Side-chain changes in a helical minibinder against papilin

A tryptophan on one strand of the target, with a phenylalanine nearby, was the most distinctive feature of the site. The target was an Ig-like C2-type domain of human papilin, and the binder was a 64-residue miniprotein that met it with two helices. All structures and outcomes here came from computer prediction, and none was tested at the bench.

Target sequence: PSSHPQPANRLRLDQNQPRVVDASPGQRIRMTCRAEGFPPPAIEWQRDGQPVSSPRHQLQPDGSLVISRVAVEDGGFYTCVAFNGQDRDQRWVQLR

Starting binder: GFFLSEEEYRALRRLVEDAMDFVQFIMRRIGNREEAREIQNEILAPLMELLEVIEEEERRFRAQ

Predicted structure:
Amino acid sequence: PSSHPQPANRLRLDQNQPRVVDASPGQRIRMTCRAEGFPPPAIEWQRDGQPVSSPRHQLQPDGSLVISRVAVEDGGFYTCVAFNGQDRDQRWVQLR
Amino acid sequence: GFFLSEEEYRALRRLVEDAMDFVQFIMRRIGNREEAREIQNEILAPLMELLEVIEEEERRFRAQ
């Protein structure tokens, strides 16, 4: 719309992404996390306030987290954290 | 649903998100990680449900 100039380059997480992802054990799933801003933000996925680091969890270049074979213990609440230096935003996502 | 203004729904969303962040902050200080995760999930699940309702109401304002 004409009411926004070129993006002010403020960090912003896209709010039109699913907050809940349903999965069955063994399934490969993707949790999306699109962010806008300049400088382009880096994306980190966290669980319990700690970066996810399992071999089954793969951070994609677009910020998505792919879990190659979901296990029961993967279920629960995650945060997608975006950071581009001084600005920071985060978004809660649940895997059910 | 609620019959609130768009700005009021946005404020409520921020409040709910902040509450979820605060729960995580507190639960990280509990030494028993299994117990902390169980409590966190019990609190976070209804907050997530509320957040989904709020976002659905916000989308009504933007579906024009």

In the starting model, the binder's M20, Q24, L44 and M48 lay against that tryptophan, W92, while its E17 and E55 formed salt bridges with the target's R19. Each variant was built on the best design so far, called the working design, and compared with it.

Variant 1. E17S+M48L altered both helices. E17, on the first, had paired with the target's R19, and M48, on the second, had spread across the target's R19, V20, F77, W92, V93 and Q94. Together the changes were predicted to be beneficial, and this became the working design. The binder shifted on the target. S17 hydrogen-bonded to the target's Q90, L48 kept R19, F77, W92 and Q94, and the binder's M20 now reached F77. A smaller polar residue and a less flexible hydrophobic one may have seated the helices better, but neither could be credited alone.

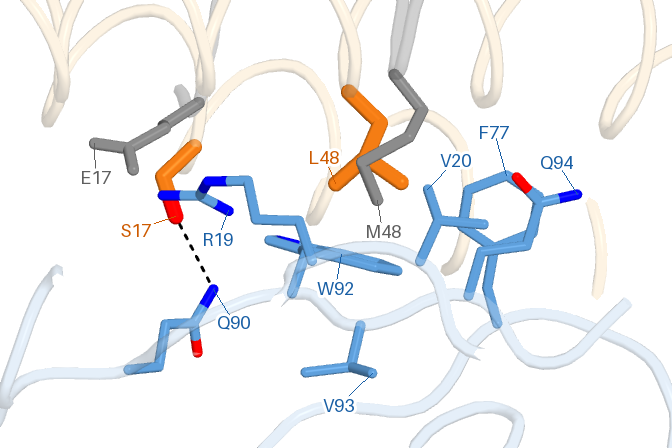
E17S+M48L with the target's R19, V20, F77, Q90, W92, V93 and Q94; in the close-ups, old side chains are gray, new ones orange and target residues blue. In every panel, a dashed line is a polar contact in that particular model; some don't hold up in repeat predictions, and the text doesn't count them.

Variant 2. Q40E put a negative charge on the second helix, where the glutamine had rested against the target's F77. The prediction was a beneficial effect, and the change was carried forward. E40 touched the same ring and gained no partner, so the contacts did not explain the gain.

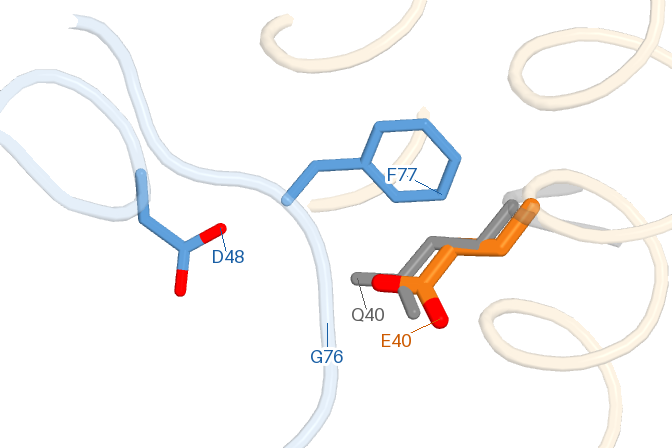
Q40E beside the target's D48, G76 and F77.

Variant 3. Q24L replaced a first-helix amide that had lain against the target's D48 and W92. It was predicted to be strongly deleterious and was dropped. L24 still touched both residues, and the binder's D21 gained a hydrogen bond to W92. Farther along the helix, however, the binder's E7 and R13 lost their salt bridges to the target's R10 and D89. Leucine suits an aromatic ring, but may have been a poor neighbour for the carboxylate of D48.

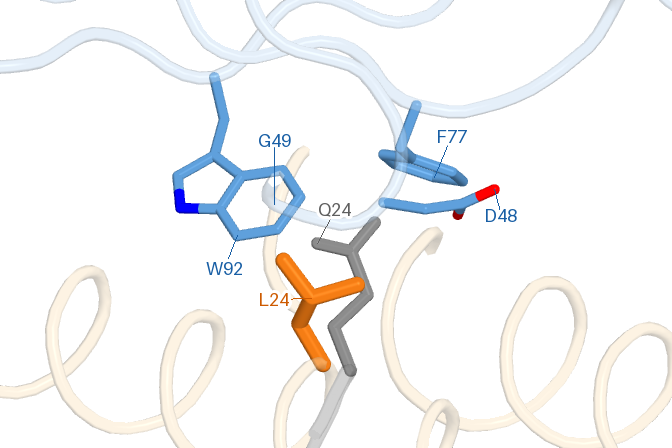
Q24L among the target's D48, G49, F77 and W92.

Variant 4. E7R reversed a charge near the start of the first helix, where the glutamate had formed a salt bridge with the target's R10. The reversal came out as strongly deleterious in the prediction and was not kept. R7 found no lasting partner, and the binder's own R10 stopped packing against the target's R10. Another positive charge probably made this arginine-rich end of the helix a worse match for an arginine-bearing loop.

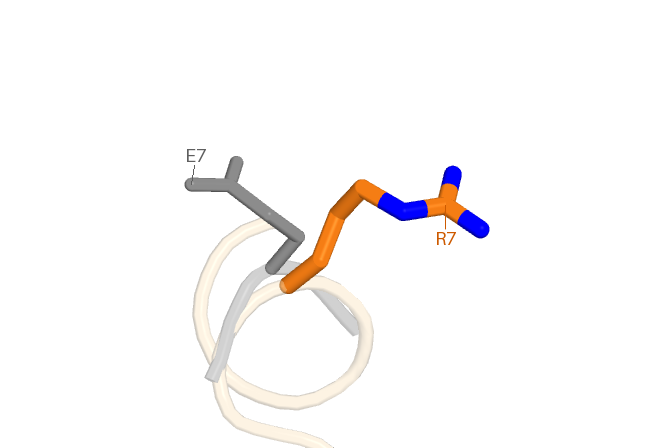
E7R, with the old binder laid onto the new pose and no target residue near enough to draw.

Variant 5. R10L+R13K changed two first-helix arginines. The binder's R10 had lain against the target's R10 despite their like charges, and R13 had paired with the target's D89. A strongly deleterious effect was predicted, leaving the working design unchanged. L10 made no consistent contact, and K13 only grazed the target's Q15. The salt bridges from the binder's E7 to the target's R10, and from its R14 to D89, also disappeared. This end of the helix seemed to have loosened, though the two changes could not be separated.

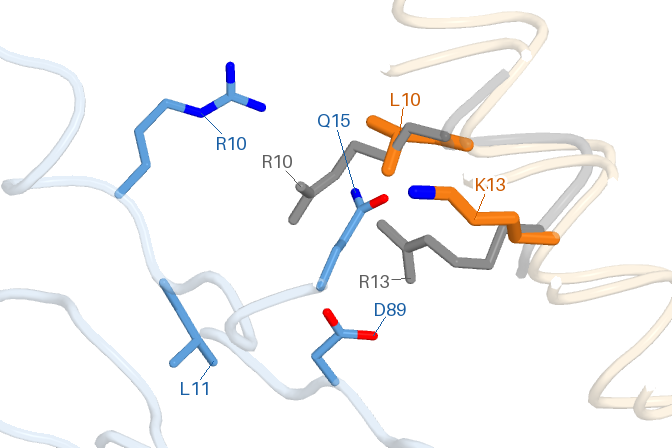
R10L+R13K near the target's R10, L11, Q15 and D89.

Variant 6. L51I moved the branch point of a second-helix side chain that had touched the target's R19 and W92. This was predicted to be neutral, and leucine stayed. I51 only brushed R19, and the binder's E7 lost its salt bridge, while the binder's R10 gained one with the target's D87. Gains and losses may have cancelled.

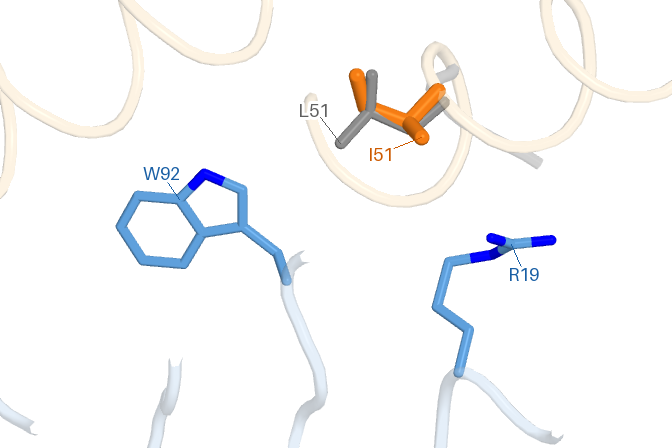
L51I next to the target's R19 and W92.

Variant 7. Q24E turned the amide that had touched the target's D48 and W92 into an acid of similar shape. The variant was discarded after a strongly deleterious prediction. E24 stayed on W92 and hydrogen-bonded to the target's Q90, but no longer touched D48. The binder's E7 and R10 lost contact with the target's R10, and like charges approached each other: binder E40 with target D48, and binder R37 with target R47. Taken with Q24L, this suggested that a position beside both an acid and an aromatic ring preferred a polar, uncharged side chain.

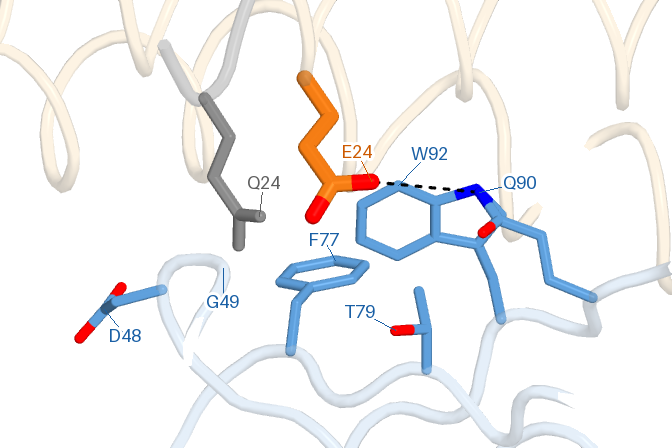
Q24E with the target's D48, G49, F77, T79, Q90 and W92.

Variant 8. E58T shortened a residue late in the second helix that had touched and hydrogen-bonded to the target's Q15. The change was predicted to be strongly deleterious, so E58 remained. T58 had no regular contact with the target, and the neighbouring R59 stopped packing against Q15. Threonine was probably too short to reach that loop, and its branching near the backbone also tends to destabilize helices.

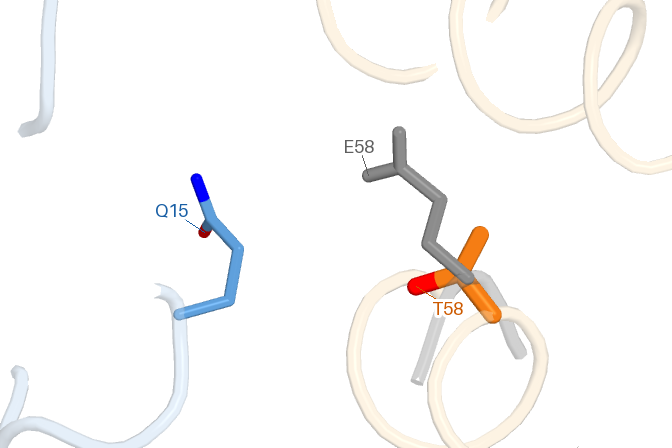
E58T and the target's Q15.

Variant 9. E55K+R59N changed two residues a turn apart on the second helix. E55 had touched the target's Q15 and formed salt bridges with its R19 and R91, while R59 had lain against Q15 and hydrogen-bonded to its backbone. Prediction marked the pair as strongly deleterious, and it was set aside. The binder could no longer be placed on the target with confidence. A lysine facing two arginines was a plausible cause, although R59N may have contributed.

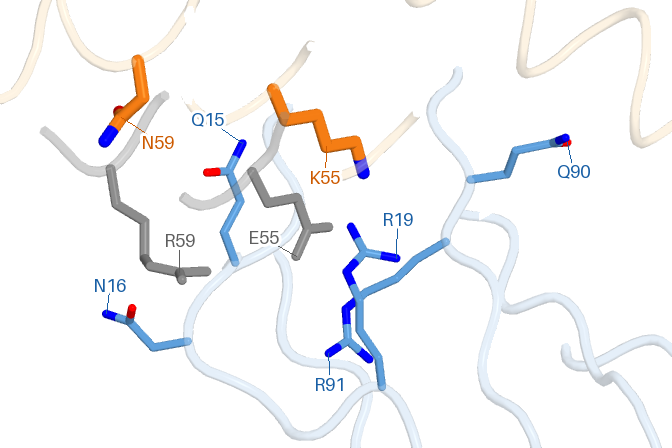
E55K+R59N with the target's Q15, N16, R19, Q90 and R91.

Variant 10. E55L, made alone, put a hydrophobic residue in place of the acid that had touched the target's Q15 and bridged its R19 and R91. It too was predicted to be strongly deleterious and was rejected. Again no reliable binding arrangement emerged. Removing the acid was enough, without adding a positive charge, which suggested that its pairing with the two arginines anchored the binder.

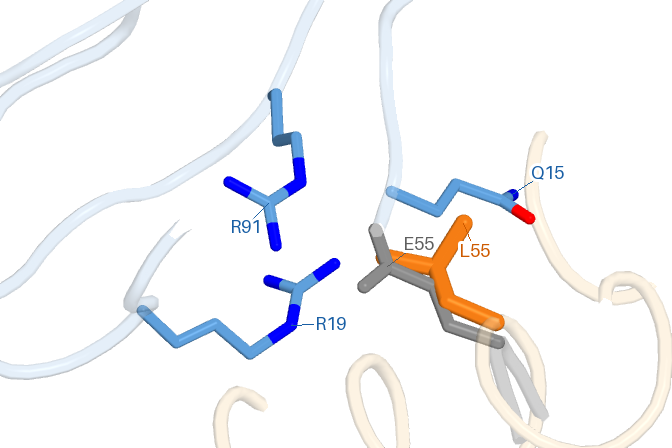
E55L, with the variant laid onto the earlier design's pose, beside the target's Q15, R19 and R91.

Variant 11. R59Y placed an aromatic ring where the arginine had met the target's Q15 and hydrogen-bonded to its backbone. The predicted effect was deleterious, though less severely, and arginine was retained. Y59 made only glancing contact with Q15, and the binder's E58 stopped packing against it. A long, flexible hydrogen-bond donor probably reached the loop backbone more easily than a rigid ring.

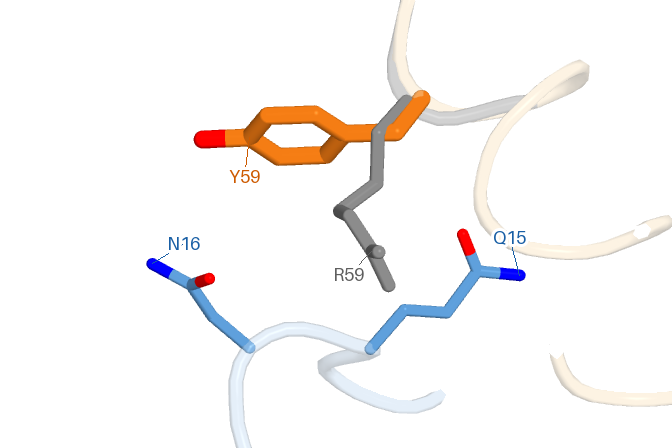
R59Y near the target's Q15 and N16.

Variant 12. E55D removed one methylene from the acid that had contacted the target's Q15, R19 and R91. The shorter side chain was predicted to be beneficial, and the variant became the working design. D55 left Q15 but kept both salt bridges. The binder's E6 gained a salt bridge with the target's R12, and the binder's R13 moved against Q15, near the like charge of R19. The binder's R13 and R14 gave up their links to D89, and E58 lost its hydrogen bond to Q15, so those contacts appeared dispensable. Aspartate may have held the same arginines with less side-chain freedom, supplying the charge that lysine and leucine lacked.

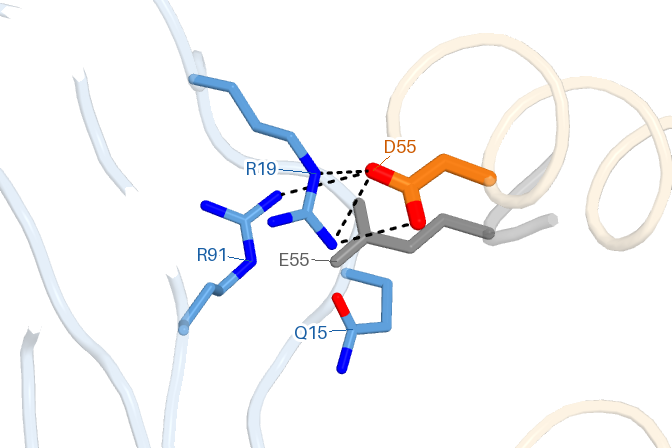
E55D with the target's Q15, R19 and R91.

Variant 13. R13F+M20D changed two first-helix residues. R13 had rested on the target's Q15, close to R19, and M20 had covered the target's F77 and W92. The combination was predicted to be strongly deleterious and went no further. The model could not settle on a dependable position for the binder. Putting a carboxylate against two aromatic rings was likely costly, but the share due to R13F was unknown.

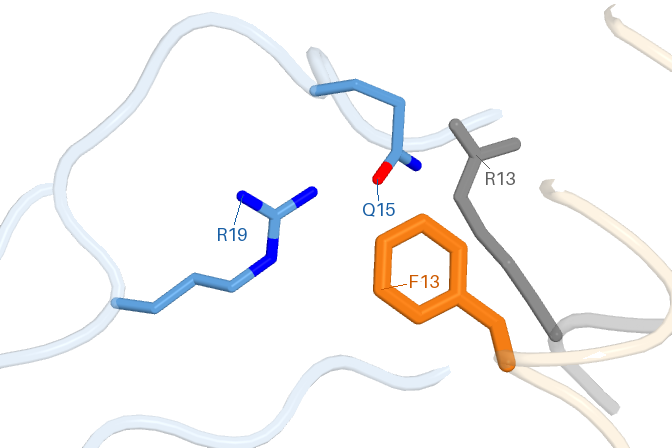
R13F near the target's Q15 and R19.

Variant 14. M27R introduced a positive charge at a first-helix position that had made no sustained contact with the target. The prediction was neutral, and methionine was kept. R27 did form a salt bridge with the target's D48. Such a pair at the rim of an interface competes with water, which may be why it added no clear advantage.

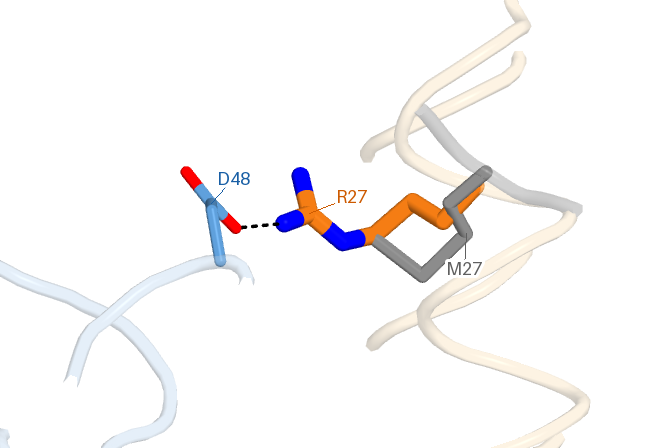
M27R and the target's D48.

Variant 15. M20N put a short amide in place of the methionine that had lain across the target's F77 and W92. A strongly deleterious outcome was predicted, and the change was not adopted. N20 still touched W92 and hydrogen-bonded to the target's T79, but lost F77. The binder shifted, and its E6 and E7 lost their salt bridges to the target's R12 and R10. Consistent with the variant carrying M20D, a short polar residue seemed unable to replace hydrophobic cover over the two rings.

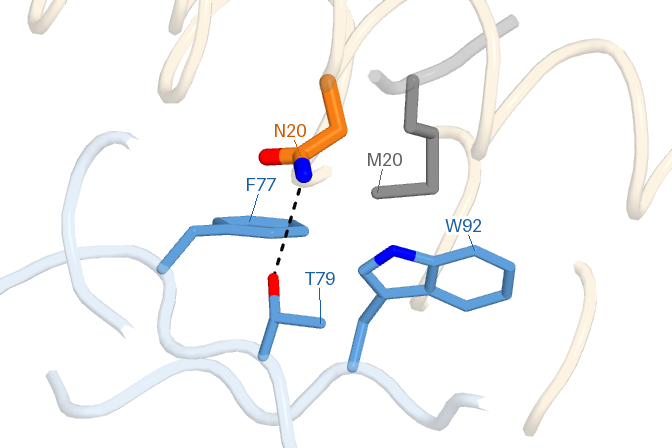
M20N with the target's F77, T79 and W92.

Variant 16. Q24N shortened the amide that had touched the target's D48 and W92. It was predicted to be neutral, so glutamine remained. N24 kept W92 but lost D48, and the binder's D21 gained a hydrogen bond to W92. That bond had also appeared with Q24L and Q24E, so it was a poor guide to the outcome. An uncharged amide seemed to matter more here than length or contact with D48.

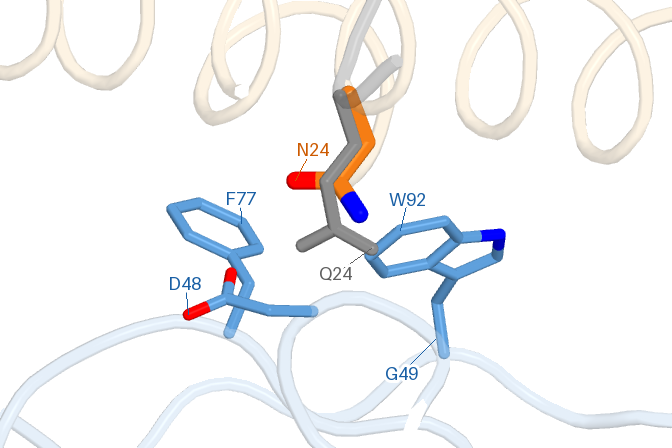
Q24N among the target's D48, G49, F77 and W92.

The best design overall was variant 12, carrying E17S+Q40E+M48L+E55D. It was predicted to be far better than the starting binder, and its interface was modelled with confidence.

Final binder: GFFLSEEEYRALRRLVSDAMDFVQFIMRRIGNREEAREIENEILAPLLELLEVIDEEERRFRAQ

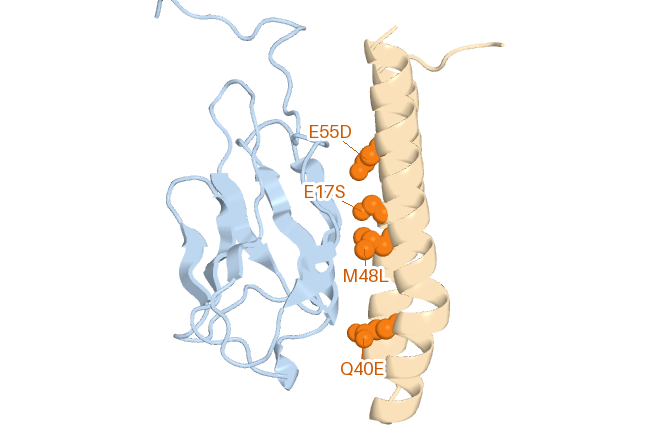
The final complex, with the target in pale blue, the binder in pale orange and the side chains that differ from the start as orange spheres.

The predictions favored hydrophobic cover over the target's F77 and W92, supplied by the binder's M20 and L48 and flanked by L44 and L51, with isoleucine tolerated at 51. They also favored an acid at binder position 55, preferably aspartate, facing the target's R19 and R91. Beside the aromatic patch, the favored design had an uncharged amide at 24, glutamate at 40, and a serine at 17 that hydrogen-bonded to the target's Q90 and W92, although serine was never tested alone. Toward the target's loops, the predictions favored keeping the binder's E7 opposite the target's R10, the long polar E58 and R59 near Q15, and the R10 and R13 pair on the first helix. They argued against short polar residues at 20, leucine or glutamate at 24, a positive charge at 7, threonine at 58, tyrosine at 59, and any loss of the negative charge at 55.